# Minibinder mutants against the gp53-like domain-containing protein of Pseudomonas aeruginosa

Target, gp53-like domain-containing protein: CQSGVWQQLGAGDLAVFGDDGYTKLPSGLIIQWGSKAVSGAAVTTVPLPMCFPIRLFSATASLEIAGYAGNASERYISGSSNCSITFTTYNNIGRVAYMAIGY
Starting minibinder, 81 residues: SLEKEFFKMASKFAEKLQSKGDLDDSELQEIIQQMMQDFFDLMMEHADEDDMSKAEFNEVMVMFFKFLDEFLEEARAQEEQ

Folding the sequences together gives this model.
């Protein structure tokens, strides 16, 4: 049930463990999430699980919980499109978890 | 607990929405960005706790998604007023 609330997200299955995914909420809001391995100083563009049909409204990112190393700057989204998020990392090694919302 | 702290964060943003009244698109986007950042910070604060389970973490994720949906519906209703 893709139009349902949280059940298709499988709260235990999707956002925490690197499964990329999206859901459409009753209001029409689309939430997307995922993770990407990053290494050192890099600019990494990650495709979203789907393209937002109208626009990406907001996005954020952080280091994945299990490997938090304390390096700063892990929320630097340096660019985005309806179909992708671009991260600029400086000294990070690990995975970046992200979440984007839009419509 | 994580759930208790989530509700404190959610209350903070609900009060901010009530106090701001009419929000233009840019103001709403800034508030949503801050909500998402605060949520990620909260989850990261609890990442090192030994009693954090997969199910507990993901349940709070679902609560956050539902809160986002309700928050945006409320913001749009206030804009119409």
């Amino acid at each position: 049930c893709q139009s349902g609330v949280w059940q298709q997200l499988g709260a235990g299955d999707l956002a925490v463990f690197g499964d990329d995914g999206y859901t459409k909420l009753p209001s029409g809001l689309i939430i997307q999430w995922g993770s990407k391995a990053v290494s050192g100083a890099a600019v990494t563009t990650v495709p979203l699980p789907m393209c937002f049909p109208i626009r990406l409204f907001s996005a954020t990112a952080s280091l994945e919980i299990a490997g938090y190393a304390g390096n700063a700057s892990e929320r630097y989204i340096s660019g985005s499109s309806n179909c992708s998020i671009t991260f600029t990392t400086y000294n990070n090694i690990g995975r970046v978890a992200y979440m984007a919302i839009g419509y | 607990s994580l759930e208790k702290e989530f509700f404190k964060m959610a209350s903070k943003f609900a009060e901010k929405l009530q106090s701001k009244g009419d929000l233009d698109d840019s103001e709403l986007q800034e508030i949503i960005q801050q909500m998402m950042q605060d949520f990620f910070d909260l989850m990261m604060e609890h990442a090192d706790e030994d009693d954090m389970s997969k199910a507990e973490f993901n349940e709070v994720m679902v609560m956050f998604f539902k809160f986002l949906d309700e928050f945006l519906e409320e913001a749009r209703a206030q804009e119409e007023q």

All structures and all effects on binding described here were computed by a structure prediction model; none was measured in a laboratory.

1. The first mutant carried D48R, in the binder's helix 2. In the starting design, the incumbent at this point, Asp48 had no steady contact with the target. In the D48R variant, the predicted interaction with the target was weakened, and the starting design stayed the incumbent. The model did not settle on a reliable placement for Arg48. The mutation reversed the charge at this position, but the contacts do not show why that should have hurt.

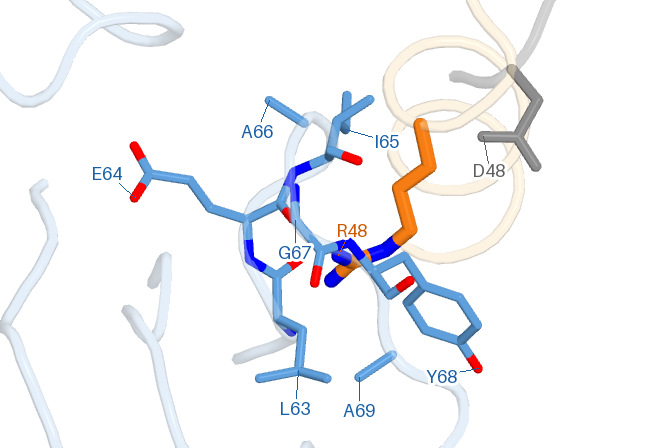
Close-up of D48R laid onto the earlier design's pose, near the target's Glu64, Ala66 and Gly67, with the old side chain in gray, the new one in orange and the target's residues in blue. Here and below, any dashes link polar atoms that lie close in one sampled model; only those that persist from model to model count as bonds in the text.

2. The next mutant carried F40M, also in helix 2. The binder's Phe40 lay against a broad patch of the target: Thr60, Ala61, Ser62, Ala97, Tyr98 and Met99. The binder bearing F40M was predicted to stick to the target far better than the incumbent, and it became the new incumbent. Met40 kept all of those neighbors except Thr60, while the binder as a whole shifted on the target. Gln29 gained a hydrogen bond from its backbone to the target's Ser58, and Leu68 reached Ile101; Ile32 lost Ile101 and Glu73 lost Ser27. A likely reason is that the flexible, nonpolar Met side chain let the helix settle more favorably than the rigid ring had.

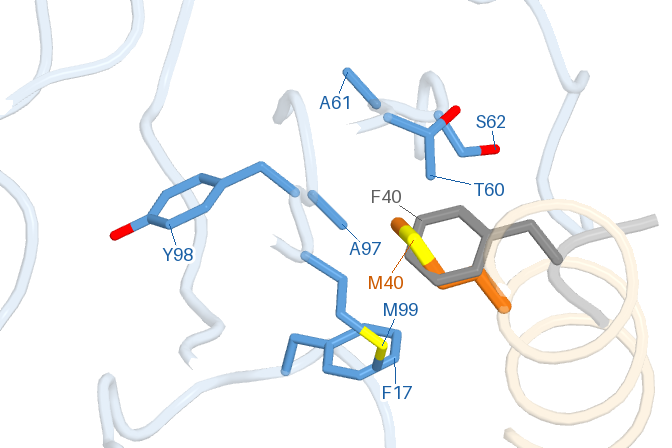
Close-up of F40M, with the target's Phe17, Ala61, Ser62, Tyr98 and Met99 among the residues drawn.

3. F65Y was in helix 3. The binder's Phe65 sat against the target's Thr23, Ile31 and Trp33. After F65Y, the binder was predicted to hold on to the target much more loosely than the incumbent, which was kept. Tyr65 still met the same three residues and added Leu25, so its own contacts do not account for the drop. Elsewhere, Gln29 lost its backbone hydrogen bond to Ser58 and Met36 lost Ala59, although Ile32 regained Ile101. The added hydroxyl may have been poorly suited to a largely nonpolar site.

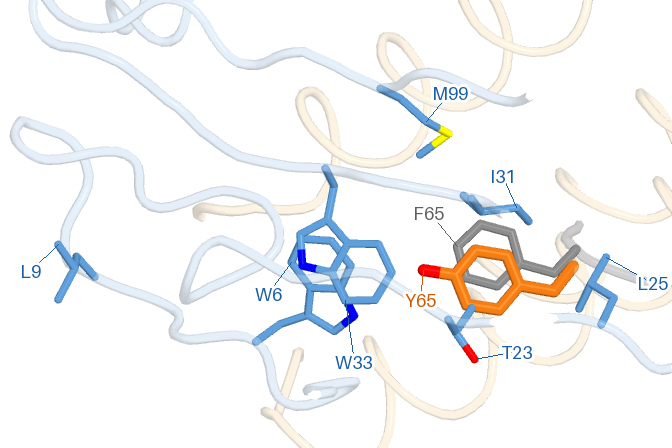
Close-up of F65Y, with the target's Thr23, Leu25, Ile31 and Trp33 among the residues drawn.

4. L28Y was in helix 2, where the binder's Leu28 rested on the target's Phe57. The L28Y variant showed much reduced predicted binding to the target, and the incumbent stayed in place. Tyr28 still touched Phe57, and the binder's Ile32 and Leu72 came into contact with it as well, Leu72 also meeting Ile101. The contact list therefore does not explain the loss. Tyr is larger and more polar than Leu, and either property may have disturbed this spot.

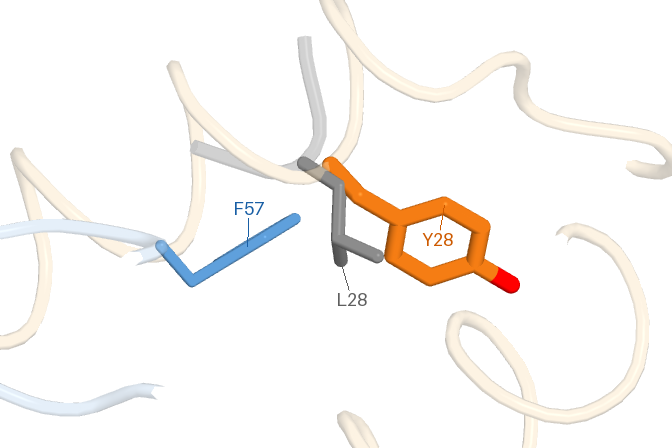
Close-up of L28Y beside the target's Phe57.

5. This mutant combined M43V in helix 2 with F65W in helix 3. Met43 made only marginal contact with the target's Phe17, whereas Phe65 sat against Thr23, Ile31 and Trp33. Mutant: M43V + F65W; predicted classification: strongly affinity-reducing. The incumbent was unchanged. The model placed neither new side chain reliably. Trp is bulkier than Phe and may not have fitted the space at position 65, but the two mutations were not tested apart.

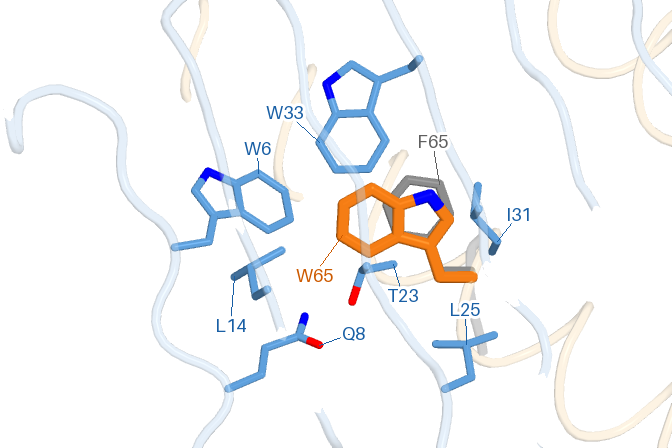
Close-up of F65W, with the target's Thr23, Leu25, Ile31 and Trp33 among the residues drawn.

6. D69E lengthened an acidic side chain in helix 3. The binder's Asp69 touched the target's Leu25 and hydrogen-bonded to Ser27. In the D69E variant, the predicted interaction with the target was strengthened, and this mutant became the incumbent. Glu69 kept both partners, added contact with Leu29, and hydrogen-bonded to the backbone of Ser27 as well as to Ser27 itself. The likely reason is reach: Glu carries the same charge as Asp on a longer side chain.

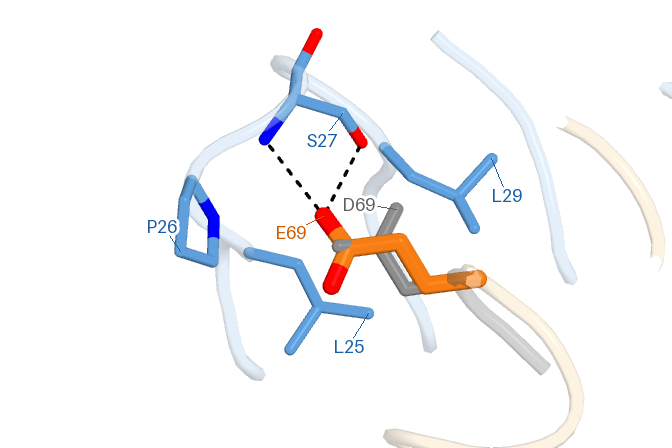
Close-up of D69E, with the target's Leu25, Pro26, Ser27 and Leu29.

7. This mutant joined N58I and F64W, both in helix 3. Asn58 came only marginally near the target's Gly10 and Ala11, while Phe64 lay against Met99. The binder bearing N58I + F64W was predicted to stick to the target far worse than the incumbent, which was retained. Neither replacement was placed with confidence. The larger Trp may have been hard to accommodate where Phe64 had met Met99, though the share of each mutation is unknown.

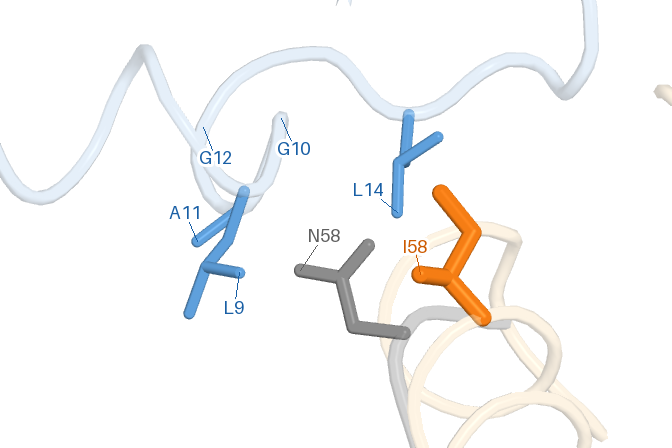
Close-up of N58I laid onto the earlier design's pose, with the target's Gly10 and Ala11 among the residues drawn.

8. K54M and F65N, again both in helix 3, were made together. Lys54 formed a salt bridge with the target's Asp13, and Phe65 sat against Thr23, Leu25, Ile31 and Trp33. After K54M + F65N, the binder was predicted to hold on to the target much more loosely than the incumbent, which was not replaced. Neither new side chain had a dependable position. Met cannot form a salt bridge and Asn is smaller and more polar than Phe, so either change could have contributed.

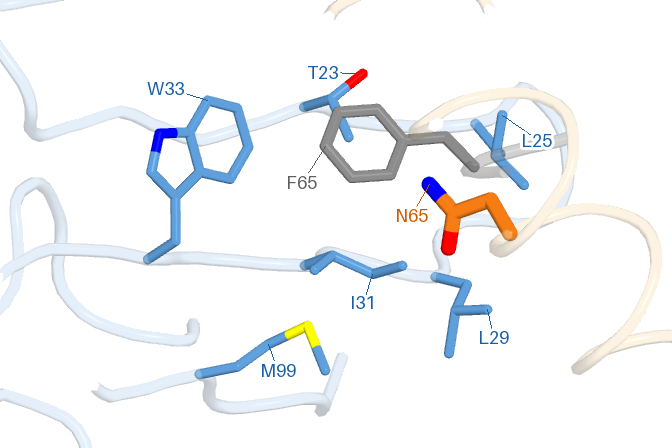
Close-up of F65N, with the target's Thr23, Leu25, Ile31 and Trp33 among the residues drawn.

9. D41N and M44I were neighboring mutations in helix 2. Asp41 was only marginally in contact with the target's Ser62; Met44 touched Phe17, Leu63 and Glu64. The D41N + M44I variant showed improved predicted binding to the target and became the incumbent. Asn41 hydrogen-bonded to Ser62 and touched Ala69. Ile44 met Val16, Phe17, Glu64 and Ala69, giving up Leu63. Nearby, the side chains of Gln37 and Glu45 gained hydrogen bonds to the backbones of Ala61 and Gly67, respectively, and Glu45 also touched Ala66. The uncharged amide and the compact nonpolar side chain may both have suited this region, but the gain belongs to the pair.

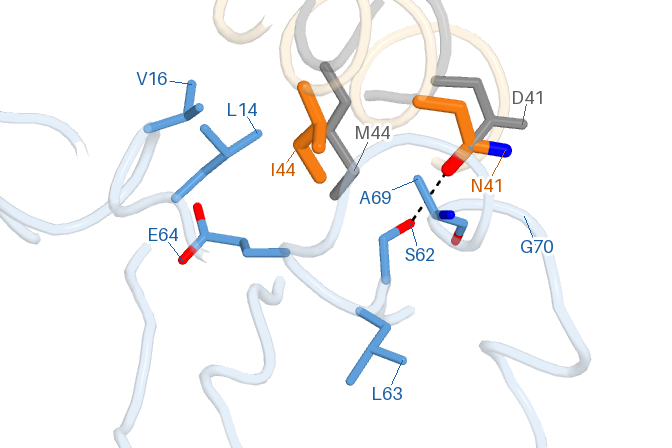
Close-up of D41N and M44I, with the target's Val16, Ser62, Glu64 and Ala69 among the residues drawn.

10. D48R was then made in the new incumbent, where the binder's Asp48 now touched the target's Ala66. Mutant: D48R; predicted classification: affinity-neutral. The incumbent was kept, with Asp48 in place. Arg48 touched Ala66 and Gly67, and the neighboring Ala47 met Trp6. The extra contacts brought no predicted benefit, and they do not explain why the same mutation had scored differently in the starting design.

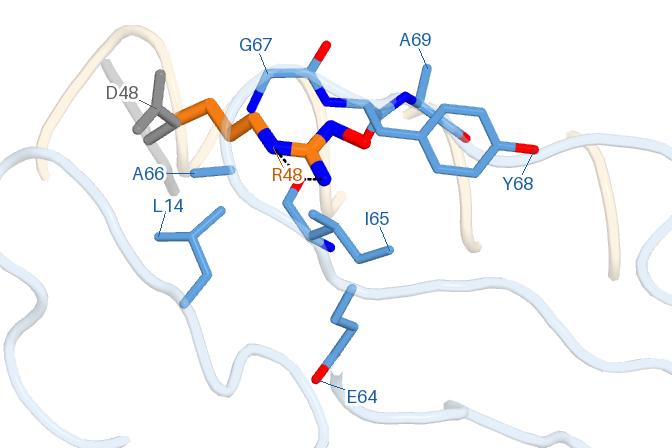
Close-up of D48R in the later design, with the target's Leu14, Glu64, Ala66 and Gly67 among the residues drawn.

11. Q29L and E45L both replaced polar side chains in helix 2. Gln29 touched the target's Phe57, hydrogen-bonded to its backbone through the side chain, and used its own backbone to bond Ser58. Glu45 touched Ala66 and hydrogen-bonded to the backbone of Gly67. In the Q29L + E45L variant, the predicted interaction with the target was weakened, so the incumbent remained. Leu29 kept only the contact with Phe57, and Leu45 had no steady partner. Asp25 also lost its salt bridge with Arg55, Leu28 lost Phe57 and Ile32 lost Ser58, while Asp48 gained a hydrogen bond to the backbone of Gly67. Leu side chains cannot hydrogen-bond, which probably mattered, but the two positions were not separated.

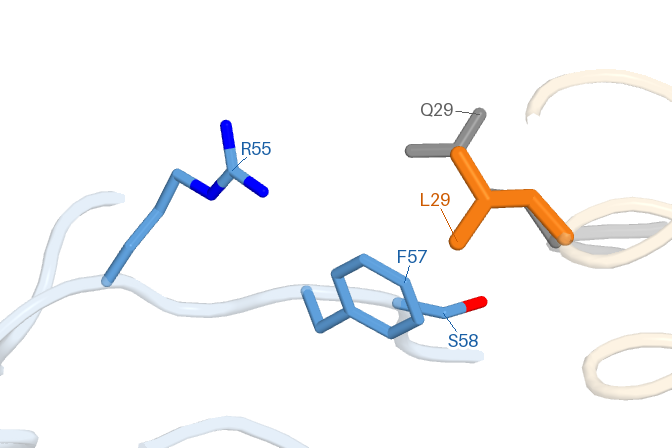
Close-up of Q29L, with the target's Arg55, Phe57 and Ser58.

12. Q29N tested position 29 alone, starting from the same Gln29 contacts with the target's Phe57 and Ser58. The binder bearing Q29N was predicted to stick to the target worse than the incumbent, which was kept. Asn29 still touched Phe57 and hydrogen-bonded to its backbone, and its side chain now bonded Ser58 in place of its backbone. Around it, Asp25 lost the salt bridge with Arg55, Ile32 lost Ser58, and Gln33 lost its backbone hydrogen bond to Ser58. Asn has the same amide group as Gln on a shorter side chain, so the difference in length may have upset the surrounding contacts.

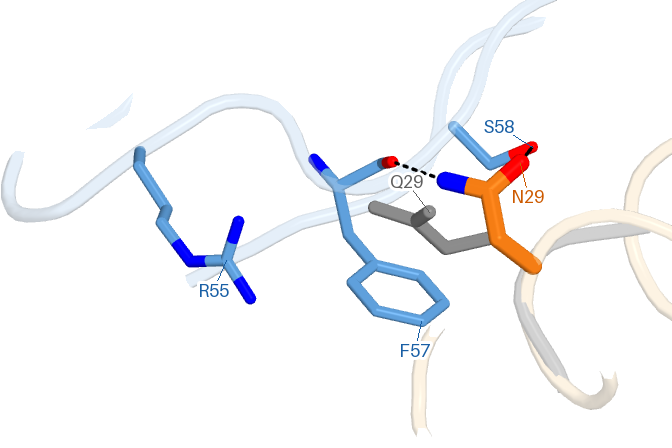
Close-up of Q29N, with the target's Arg55, Phe57 and Ser58.

13. Q33Y lay one turn farther along helix 2. The binder's Gln33 hydrogen-bonded to the target's Ser58 through its backbone and to the backbone of Ala59 through its side chain, and it touched Thr60. After Q33Y, the binder was predicted to hold on to the target much more loosely than the incumbent, which stayed. Tyr33 touched Thr60 and Arg75 but made neither hydrogen bond. Met36 gained Thr60, and Met40 lost Ser62. The bulky ring was probably a poor substitute for the smaller amide here.

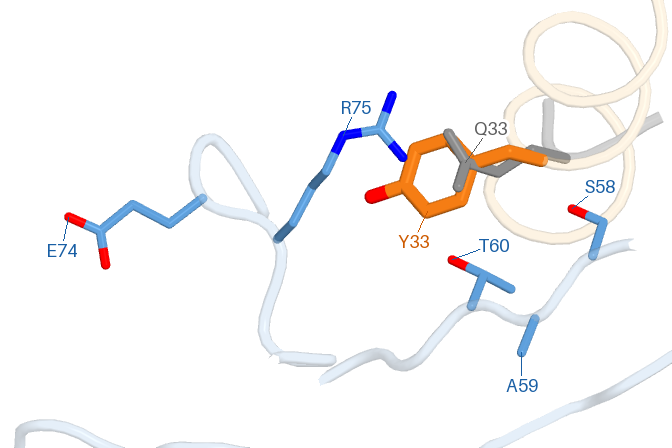
Close-up of Q33Y, with the target's Ser58, Ala59, Thr60, Glu74 and Arg75.

14. M36F was in the middle of helix 2. The binder's Met36 touched the target's Ser58, Ala59, Met99, Ala100 and Ile101. The M36F variant showed much reduced predicted binding to the target, and the incumbent was retained. Phe36 exchanged Ser58 for Thr60 and kept the rest. However, Gln37 lost its hydrogen bonds to Thr60 and to the backbone of Ala61, and Asn41 lost its bond to Ser62. The rigid aromatic ring may have fitted less well than flexible Met, disturbing its neighbors.

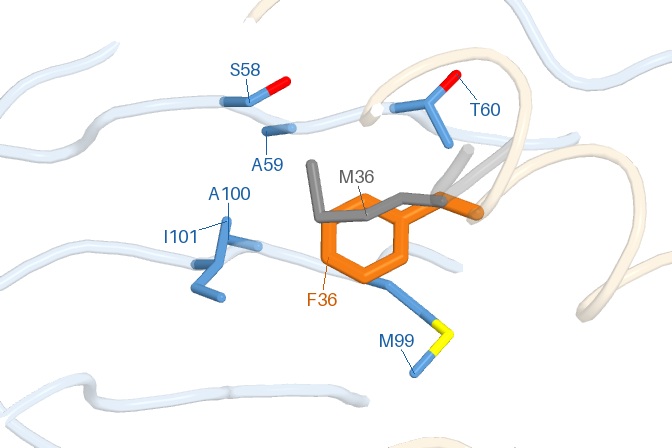
Close-up of M36F, with the target's Ser58, Ala59, Thr60, Met99, Ala100 and Ile101.

15. I44M and D50Q were both in helix 2. The binder's Ile44 touched the target's Val16, Phe17, Glu64 and Ala69; Asp50 had no steady contact. Mutant: I44M + D50Q; predicted classification: affinity-reducing. The incumbent, with Ile44 and Asp50, was kept. Met44 touched only Ser62, and Gln50 still had no steady contact. Hydrogen bonds from Gln37 to the backbone of Ala61 and from Asn41 to Ser62 disappeared, as did Glu45's contact with Ala66. In return, Gln33 met Glu74, and Gln37 met Ala72 and Ser73. The more flexible Met may have held this site less well, although D50Q was not tested alone.

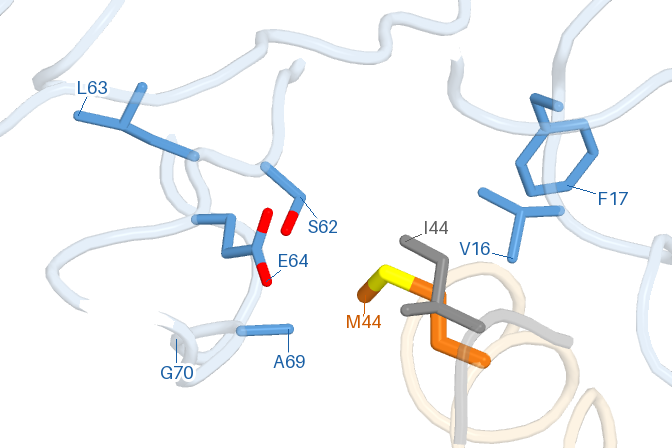
Close-up of I44M, with the target's Val16, Phe17, Ser62, Glu64 and Ala69 among the residues drawn.

16. V60A and L72V both trimmed nonpolar side chains in helix 3. Val60 had no steady contact with the target, while Leu72 rested on Leu29. In the V60A + L72V variant, the predicted interaction with the target was strengthened, and this mutant became the incumbent. Ala60 still had no steady contact, and Val72 stayed on Leu29. Asp25 and Ile32 gained contact with Phe57, and Gln33 with Glu74. Ile32 lost Ser58, while hydrogen bonds from Gln33's backbone to Ser58 and from Gln37 to the backbone of Ala61 were lost. This mixed exchange does not clearly explain the gain, which cannot be assigned to either mutation.

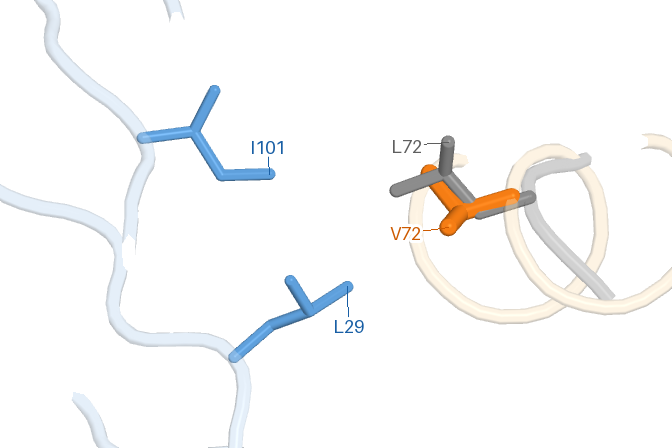
Close-up of L72V, with the target's Leu29 and Ile101.

17. D25P was in helix 2 and M61T in helix 3. The binder's Asp25 formed a salt bridge with the target's Arg55 and touched Phe57; Met61 lay against Phe17, Trp33 and Met99. The binder bearing D25P + M61T was predicted to stick to the target far worse than the incumbent, which stayed. Pro25 had no steady contact, Thr61 touched only Trp6, and the binder shifted. Leu28 lost Phe57, Gln29 its backbone bond to Ser58, and Gln33 Glu74; Met36 and Met40 gained Thr60, and Met40 also met Ala61. Pro cannot replace the charge of Asp, and Thr is smaller and more polar than Met, so both mutations may have contributed.

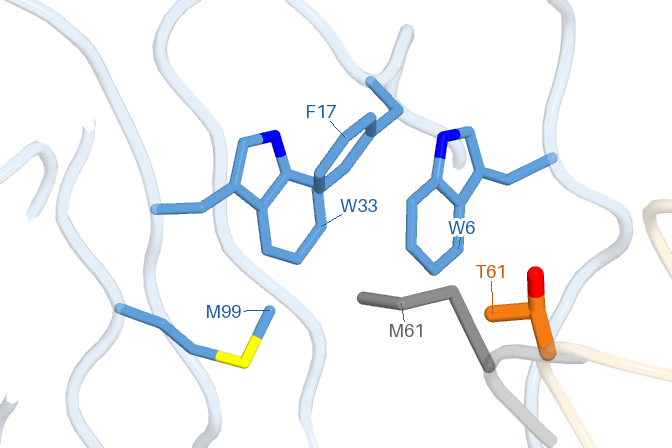
Close-up of M61T, with the target's Trp6, Phe17, Trp33 and Met99.

The best design overall was the V60A + L72V mutant, which also carried F40M, D69E, D41N and M44I. Its binding was predicted to be far better than that of the starting design, with a confidently modelled interface. Final sequence: SLEKEFFKMASKFAEKLQSKGDLDDSELQEIIQQMMQDFMNLMIEHADEDDMSKAEFNEAMVMFFKFLEEFVEEARAQEEQ

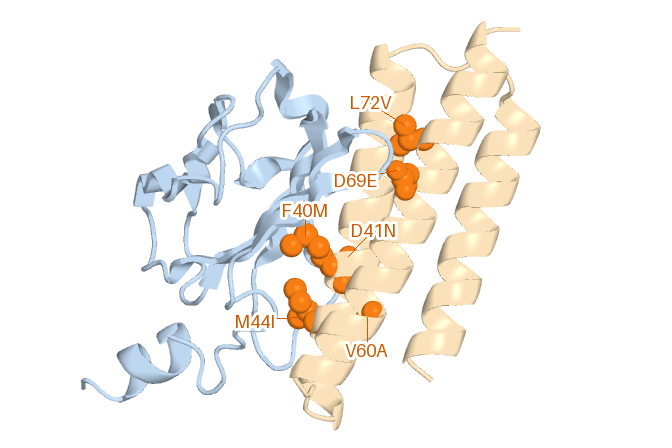
The whole final complex, with the target in pale blue, the binder in pale orange and the side chains that differ from the start as orange spheres.

What this target wants from a binder

The predictions favored a mostly nonpolar interface bordered by well-placed polar and charged groups. In helix 2, Met at positions 36 and 40 suited the target's surface around Ala59, Tyr98 and Met99; Phe was predicted to be worse at both. Leu28 belonged on the target's Phe57, where Tyr did poorly. In helix 3, Phe65 was best left alone beside Thr23, Ile31 and Trp33: Tyr failed by itself, while Trp and Asn failed only in combination with other mutations.

Polar side chains mattered along the target's 57 to 59 stretch. Gln was favored at position 29 over Asn, and over Leu in a paired test, and at position 33 over Tyr. Glu69 was preferred to Asp for reaching Ser27. The binder's Asp25 and Lys54 offered salt bridges, in the final model to the target's Arg55 and Asp19, but their replacements were tested only in pairs. Position 48 looked tolerant in the later design, though not in the first.

Some preferences remain tentative. Ile44 was favored over Met in two tests, each with a second mutation. Asn41, Ala60 and Val72 came in as parts of successful pairs, and Phe64 and Met61 were replaced only in unsuccessful ones. On these predictions, a new binder should keep flexible or compact nonpolar side chains at the center and length-matched polar groups around them. It should avoid adding aromatic bulk or removing hydrogen-bonding groups at these positions without testing each change alone.